Variants of a nanobody against a Listeria gp18 domain protein

The target is the cyanophage baseplate Pam3 plug gp18 domain-containing protein from Listeria.

Target sequence: MAIREYLPVDIDDIPERFDVDIEDETFIFQVNYNMSQKYYTIDLYSSDEDPIMLGEKLVLNESLWEGIYDERLPAPTLIPMDESGLAKAITPDNFMKTVFIFFDNIVQDLEPTLGEGDSDG

Starting nanobody, numbered sequentially along the chain: EVQLVESGGGVVQPGGSLRLSCAASGFTSVPDVMYWYRQAAGIERELIASISKGGSTNLVDSVKGRFTISRDNSENTMYLQMNSLRAEDTGLYYCAALAKSGGRLNSYWGQGTLVTVSS

Backbone model:
């Protein structure tokens, strides 16, 4: 199986908000955890901080924004998956340890490409 | 200044071993993810292995069982142990990293270290 890149979330910093370039377009992601209902969500904004899709629940093996046709969404599919094969749900015990939000595309040429800060020195 | 510097490349016979290192410097914290890429002549660069700062690893099928990726966060260094090398493993091996700085996820690349597998 080919390697998939994933969205690097710092679980100790949730709610975590950061800019990321995906296929030459900048998005703002915010990862949240709902303590009462015990699940994670994604808020997605454009680079101008306009909301695109808020409160998307992370569900194991289900693509983010599945079935939604909105040109403002990132081009690649994002899907939380468990590398161990044992998880039944996304929990604080497995998120970013065995469960990762992968960028799932066929050619595997998609990597988070960062803006002009790509430096060798 | 942020740098990724690969070392350990060289010439080796088929069936031989090499250990590559990637020293990361200038980062305020360890990178979120580090990667090994390789590029053979006339081919686009391919991702071959990744390791998260928490130690989760992934390798492509063509190198599984022969290569091992590891990282030492205290030394901010990543390694690729390459065993049972084959001619098709010849190429320029690049270190790459993803790290957050100033609320932005940035990518960084090394200059590469050459691995030649020839009889």
């Amino acid at each position: 199986m080919a390697i998939r890149e994933y969205l690097p979330v710092d679980i100790d910093d949730i709610p975590e908000r950061f800019d990321v370039d995906i296929e030459d377009e900048t998005f703002i992601f915010q990862v949240n955890y709902n303590m009462s209902q015990k699940y994670y969500t994604i808020d997605l904004y454009s680079s101008d901080e306009d909301p695109i899709m808020l409160g998307e629940k992370l569900v194991l093996n289900e693509s983010l924004w599945e079935g939604i046709y909105d040109e403002r969404l990132p081009a690649p599919t994002l899907i939380p998956m468990d590398e161990s094969g044992l998880a039944k749900a996304i929990t604080p015990d497995n998120f970013m340890k065995t469960v990762f939000i992968f960028f799932d595309n066929i050619v595997q040429d998609l990597e988070p490409t960062l803006g002009e800060g790509d430096s060798d020195g | 200044e942020v740098q990724l510097v690969e070392s350990g490349g060289g010439v080796v016979q088929p069936g031989g071993s090499l250990r590559l290192s990637c020293a990361a410097s200038g980062f305020t914290s360890v990178p979120d993810v580090m990667y090994w890429y390789r590029q053979a002549a006339g081919i686009e660069r391919e991702l071959i292995a990744s390791i998260s700062k928490g130690g989760s690893t992934n390798l492509v099928d063509s190198v599984k069982g022969r290569f091992t990726i590891s990282r030492d966060n205290s030394e901010n260094t990543m390694y690729l142990q390459m065993n049972s090398l084959r001619a098709e493993d010849t190429g320029l091996y690049y270190c790459a990293a993803l790290a957050k700085s100033g609320g932005r996820l940035n990518s960084y690349w090394g200059q590469g270290t050459l691995v030649t597998v020839s009889s």

All structures and changes in binding described here come from computation, not experiment.

The first trial combines p.Leu105Lys and p.Tyr108His in CDR3, and the variant is predicted to bind far worse than the starting design, which remains the incumbent. Binder Leu105 rests against target Pro8 and Val20 and shares a backbone hydrogen bond with Asp19, whereas binder Tyr108 has no persistent partner. The variant cannot be placed reliably on the target. A charge in this nonpolar patch is a plausible cause, although the two edits are not separated.

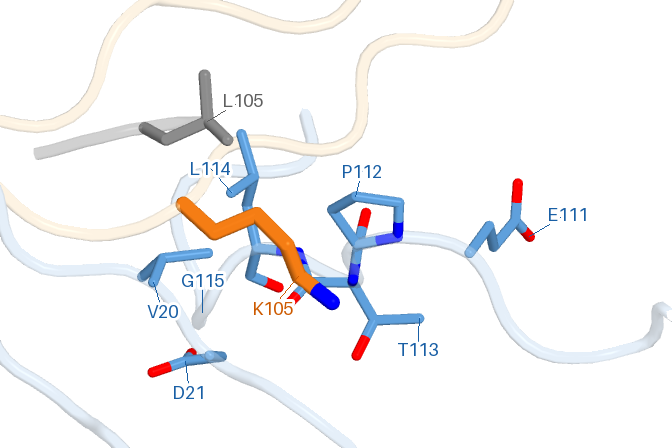
The p.Leu105Lys edit overlaid on the earlier pose near target Val20 and Leu114, with the old side chain gray, the new one orange and target residues blue. Only one of the repeated predictions is pictured each time, with dashes for its possible hydrogen bonds; the text goes by what most predictions agree on, which may be fewer bonds.

The second trial, p.Leu98Ser in CDR3, gives a predicted gain and becomes the incumbent. The leucine lies against target Pro8, while serine makes no lasting contact, and binder Leu47 newly meets target Arg4. A smaller residue may let the surrounding interface settle, but the contacts do not establish this.

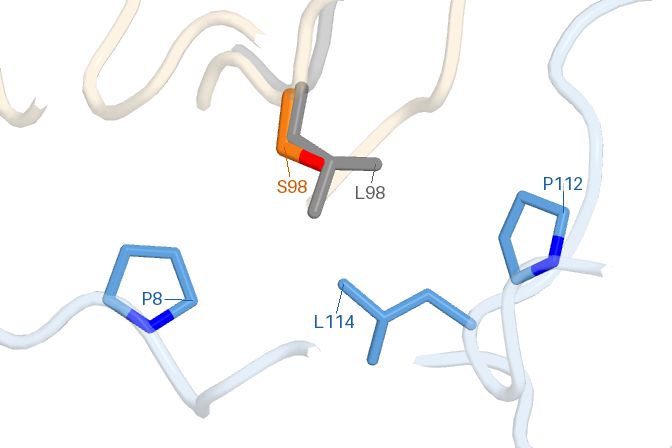
The p.Leu98Ser edit with target Pro8, Pro112 and Leu114.

In the third trial, p.Ser107Arg in CDR3 is predicted to destabilize the complex severely. The serine only grazes target Asp118, and the arginine variant has no dependable binding mode. So slight a starting contact does not explain the loss.

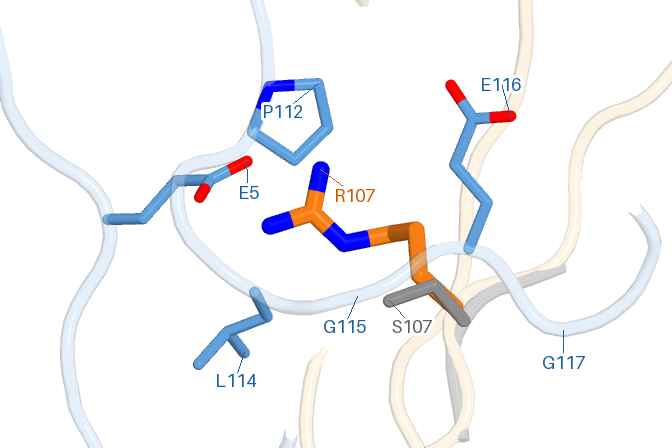
The p.Ser107Arg edit on the earlier pose, near target Glu5 and Gly115.

The fourth trial pairs p.Gly103Glu with p.Arg104Lys in CDR3, and the modelled interaction gets much weaker. Binder Gly103 forms a backbone hydrogen bond with target Asp19, while binder Arg104 lies along that aspartate and forms a salt bridge with target Asp21. The variant's placement is uncertain. Since lysine preserves the positive charge, a glutamate beside these acidic residues seems the likelier problem, though either edit could contribute.

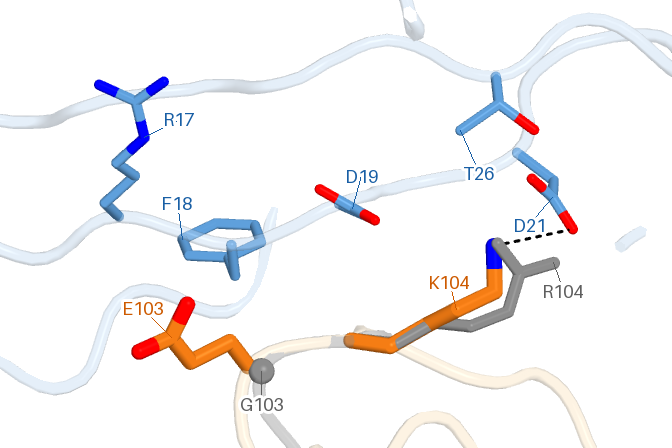
The p.Gly103Glu and p.Arg104Lys edits with target Asp19 and Asp21.

The fifth trial, p.Lys100Arg in CDR3, produces a large predicted loss. The lysine forms salt bridges with target Asp10 and Glu16, hydrogen-bonds to the Pro8 backbone and lies against Glu16 and Phe18. Arginine keeps the Pro8 bond and the Glu16 bridge but loses the rest, and the binder shifts. Charge alone appears insufficient, perhaps because the broad guanidinium group fits less well than lysine's compact amine.

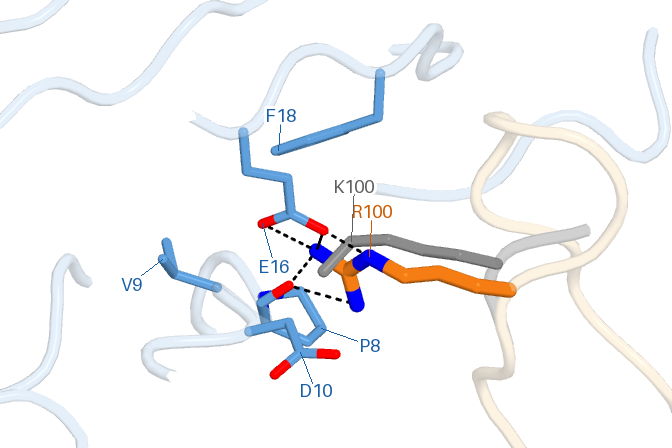
The p.Lys100Arg edit with target Pro8, Asp10, Glu16 and Phe18.

With p.Ser107Phe, the sixth trial yields a variant predicted to bind much worse. An aromatic ring replaces the CDR3 serine that brushes target Asp118, and no trustworthy pose emerges. The contacts leave the cause open.

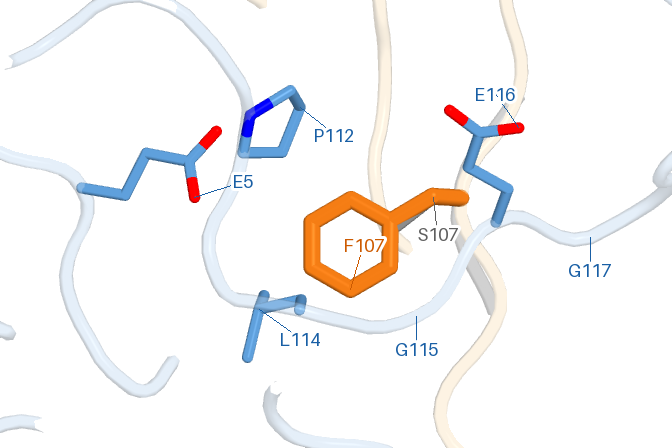
The p.Ser107Phe edit on the earlier pose, near target Glu5 and Gly115.

The seventh trial, p.Ser52Asn in CDR2, is predicted to stabilize the complex and is carried forward with Ser98. Serine scarcely reaches target Tyr6, whereas asparagine hydrogen-bonds to both Tyr6 and the backbone of target Met96. Binder Ser56 also gains contact with target Lys97, although binder Val33, Tyr35 and Leu47 give up some packing. The longer amide probably supplies the reach that the hydroxyl lacks.

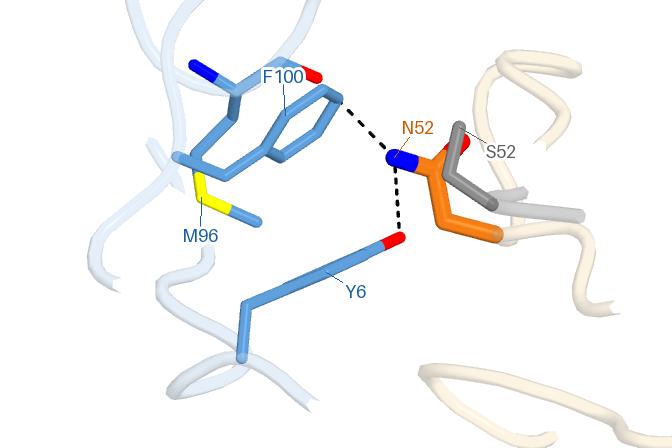
The p.Ser52Asn edit with target Tyr6, Met96 and Phe100.

The eighth trial applies p.Ser107Arg to this new incumbent and gives a large predicted loss. Binder Ser107 now sits against target Gly115, sharing a backbone hydrogen bond with it. The variant has no well-defined pose, and since arginine could in principle make the same bond, the reason is unclear.

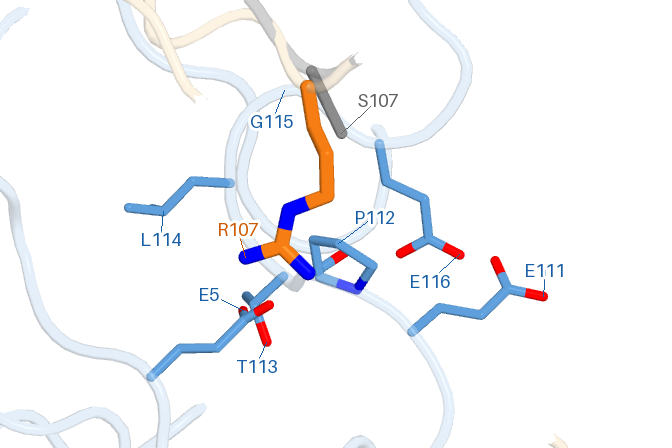
The p.Ser107Arg edit on the earlier pose, beside target Glu5, Gly115 and Glu116.

In the ninth trial, p.Tyr108Asn in CDR3 makes the modelled interaction far weaker. The tyrosine has no consistent target contact, yet without it the binder cannot be positioned with confidence. The ring may support the loop's shape, but the interface offers no direct explanation.

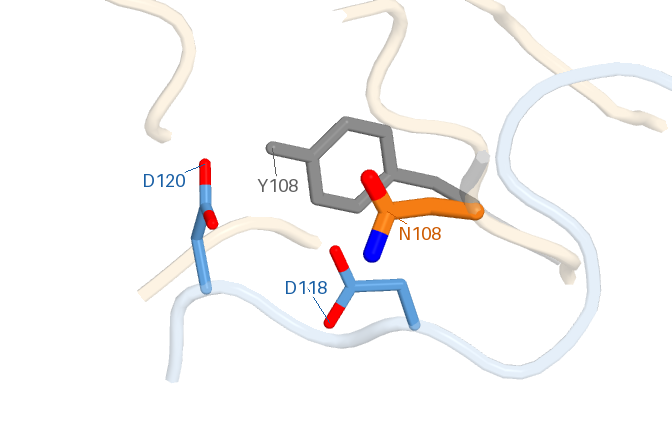
The p.Tyr108Asn edit on the earlier pose, with target Asp118 and Asp120.

The tenth trial, p.Asn106Tyr in CDR3, is predicted to destabilize the complex greatly. Asparagine lightly touches target Gly115, while tyrosine meets target Ile3 in a different binding arrangement. The original arrangement may not accommodate the ring.

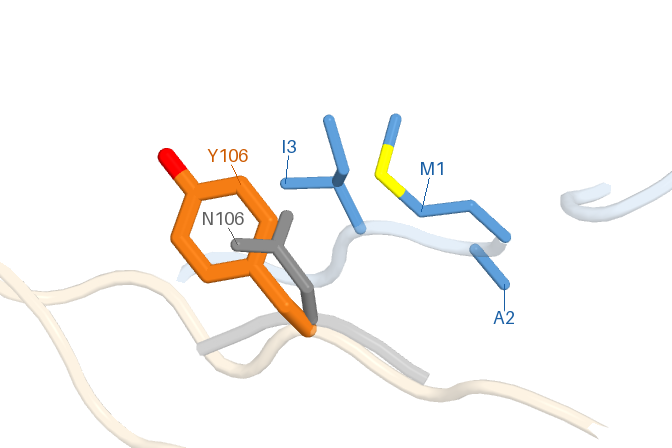
The p.Asn106Tyr edit near target Met1 and Ile3, with the old binder overlaid on the new pose.

The eleventh trial introduces p.Leu105Asp in CDR3, which is predicted to bind far worse. The leucine now nestles among target Pro8, Val20 and Leu114, and the aspartate variant finds no reliable pose. Burying a carboxylate here, close to target Asp19, is probably costly. Together with the first trial, this suggests a need for a hydrophobic side chain.

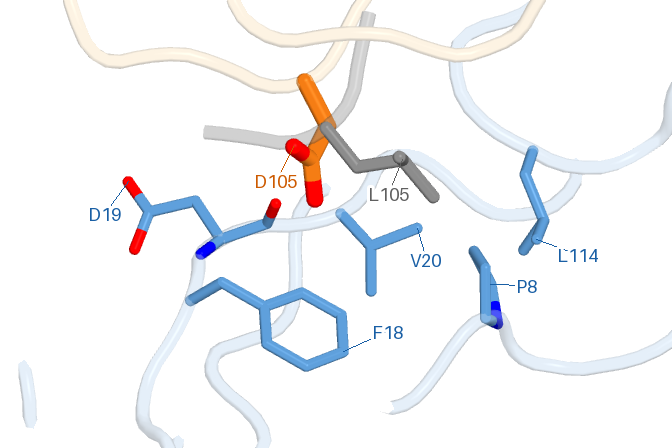
The p.Leu105Asp edit on the earlier pose, among target Pro8, Val20 and Leu114.

The twelfth trial, p.Val33Leu in CDR1, brings a large predicted loss. Valine leans on target Tyr6, and with leucine the binding geometry becomes uncertain. Both are hydrophobic, so the site may have room only for the shorter side chain.

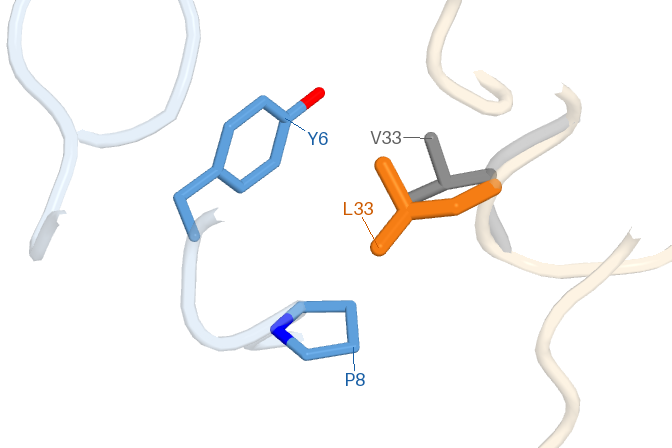
The p.Val33Leu edit on the earlier pose, with target Tyr6 and Pro8.

The thirteenth trial joins p.Asp32Met and p.Val33Phe in CDR1, and the modelled interaction weakens sharply. Binder Asp32 lies near the similarly charged target Asp10, and binder Val33 touches target Tyr6. No credible pose results. Any relief from removing the charge may be outweighed by the bulk of phenylalanine, though the pair cannot be disentangled.

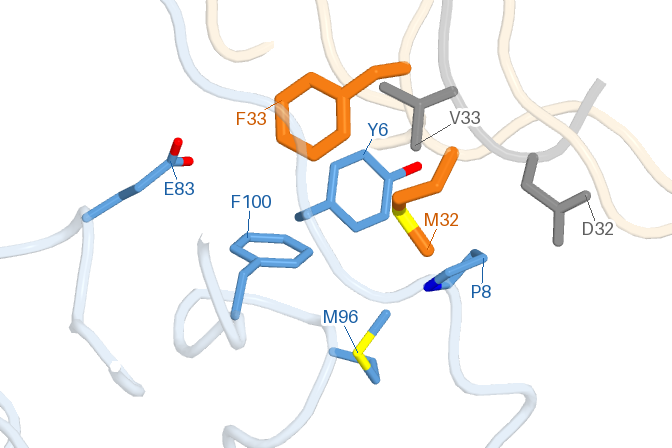
The p.Asp32Met and p.Val33Phe edits with target Tyr6 and Pro8.

The fourteenth trial combines p.Asp32Gln in CDR1 with p.Ser107Arg in CDR3, and the variant is predicted to bind better, so both edits enter the incumbent. Glutamine replaces the likely repulsion from target Asp10 with a hydrogen bond and close packing. Arginine forms a salt bridge with target Glu5, lies along Gly115 and Glu116, and shares a backbone hydrogen bond with Gly117. Binder Lys100 also recovers its bridge to target Asp10 while losing packing against Glu16, and binder Tyr35 meets target Glu5 again. This variant differs from that of the eighth trial only by Gln32, so glutamine makes the difference when Arg107 is present. Whether arginine adds anything over serine alongside Gln32 is untested.

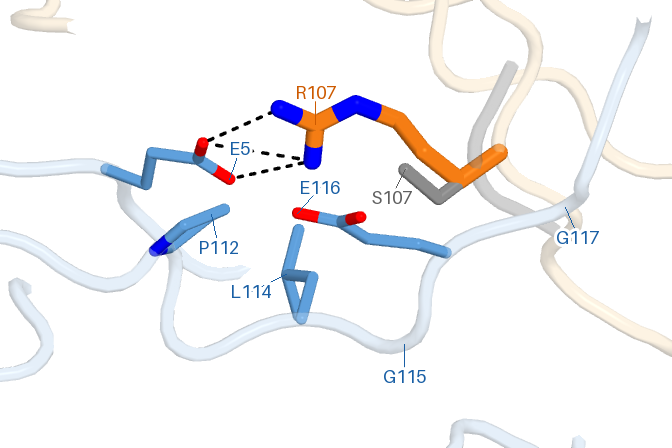
The p.Ser107Arg edit with target Glu5, Gly115, Glu116 and Gly117.

In the fifteenth trial, p.Asn52Arg in CDR2 causes a large predicted loss. Arginine keeps a hydrogen bond to target Tyr6, presses against Tyr6 and Phe100, and pairs with Glu83, but drops the bond to Met96. Despite some added packing elsewhere, binder Lys53 loses its salt bridge to target Asp10, and binder Ser56 its bond to the target Lys97 backbone. The long side chain seems to gain its contacts at its neighbours' expense.

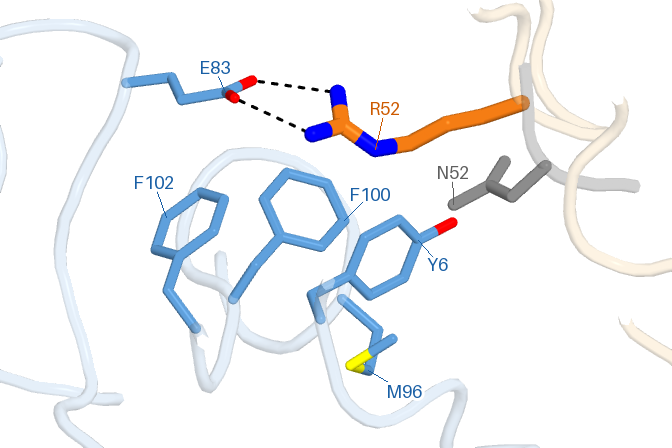
The p.Asn52Arg edit with target Tyr6, Glu83, Met96 and Phe100.

The sixteenth trial, p.Asn58His in CDR2 with p.Lys100Leu in CDR3, is predicted to destabilize the complex severely. In the incumbent, Asn58 touches target Ile3 and hydrogen-bonds to Glu83, while binder Lys100 bridges target Asp10 and Glu16. The variant docks differently, with histidine bonded to target Glu62 and leucine against target Glu83 and Phe102. Losing the lysine's salt bridges could explain this, but neither edit is tested alone.

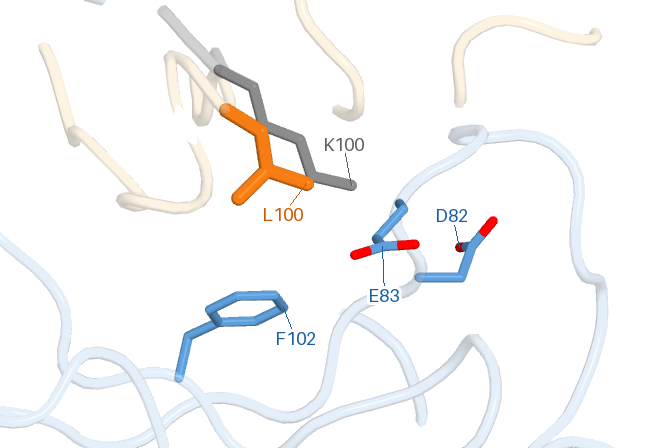
The p.Lys100Leu edit near target Glu83 and Phe102, with the old binder overlaid on the new pose.

With p.Tyr35Lys in CDR1, the seventeenth trial gives a much weaker modelled interaction. Tyrosine rests against target Glu5, and although lysine could complement that charge, the variant has no convincing pose. The ring's shape may matter more here than an added charge.

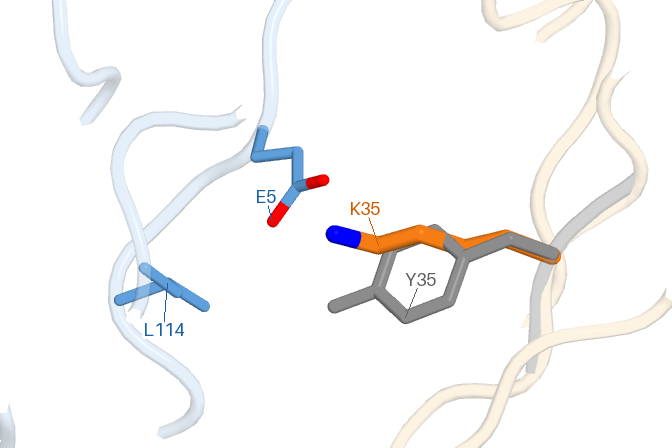
The p.Tyr35Lys edit on the earlier pose, with target Glu5 and Leu114.

The eighteenth trial combines p.Val33Trp in CDR1 with p.Gly103Ile in CDR3, and the variant is predicted to bind far worse. The valine adjoins target Tyr6, and the glycine pairs with the backbone of target Asp19. With both enlarged, the binder's position is unresolved. Crowding at either site, or lost backbone flexibility at the glycine, could be responsible.

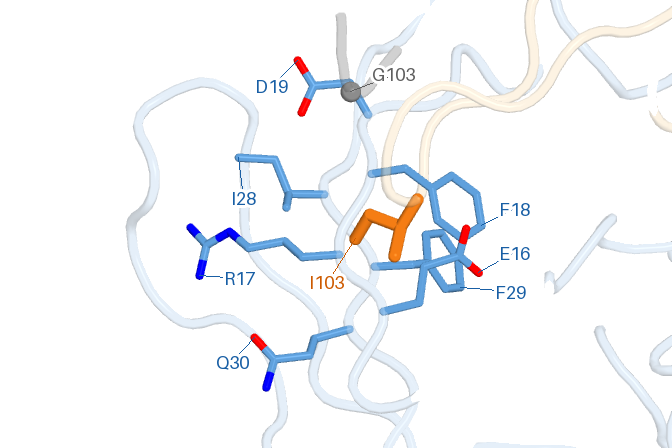
The p.Gly103Ile edit on the earlier pose, near target Arg17, Phe18 and Asp19.

The best design is that of the fourteenth trial. It carries p.Asp32Gln, p.Ser52Asn, p.Leu98Ser and p.Ser107Arg, and is predicted to bind far better than the start, with a confidently modelled interface.

Final sequence: EVQLVESGGGVVQPGGSLRLSCAASGFTSVPQVMYWYRQAAGIERELIASINKGGSTNLVDSVKGRFTISRDNSENTMYLQMNSLRAEDTGLYYCAASAKSGGRLNRYWGQGTLVTVSS

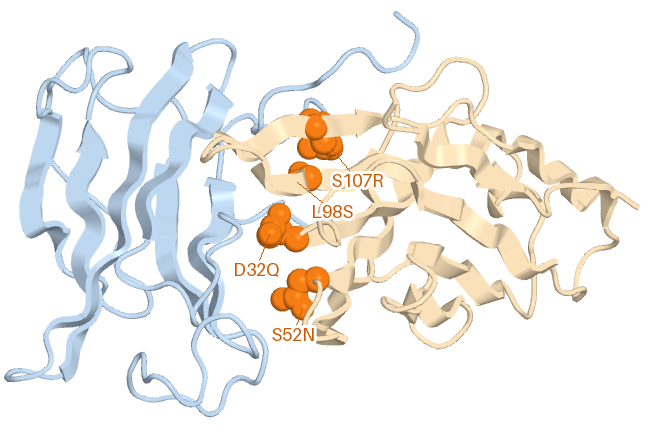
The whole final complex, with the target pale blue, the binder pale orange and side chains that differ from the start as orange spheres.

The predictions favor a binder that meets this acidic target with well-placed positive and polar groups around a hydrophobic anchor. In CDR3, that means lysine at 100 between target Asp10 and Glu16, and leucine at 105 against target Pro8, Val20 and Leu114. Binder Gly103 and Arg104 engage target Asp19 and Asp21, though the case for keeping them rests on paired edits. Neutral amides are favored at binder position 32, facing target Asp10, and at 52, facing target Tyr6 and Met96. Compact residues suit binder positions 33 (valine) and 98 (serine), while arginine at 107, reaching target Glu5, is supported only together with Gln32.

The predictions disfavor charge at binder position 105, extra bulk at 33 or 106, arginine at 52 or 100, phenylalanine at 107, and the tested replacements of Tyr35 and Tyr108. Across these variants, a positive charge appears useful only where its side chain fits without disturbing the surrounding contacts.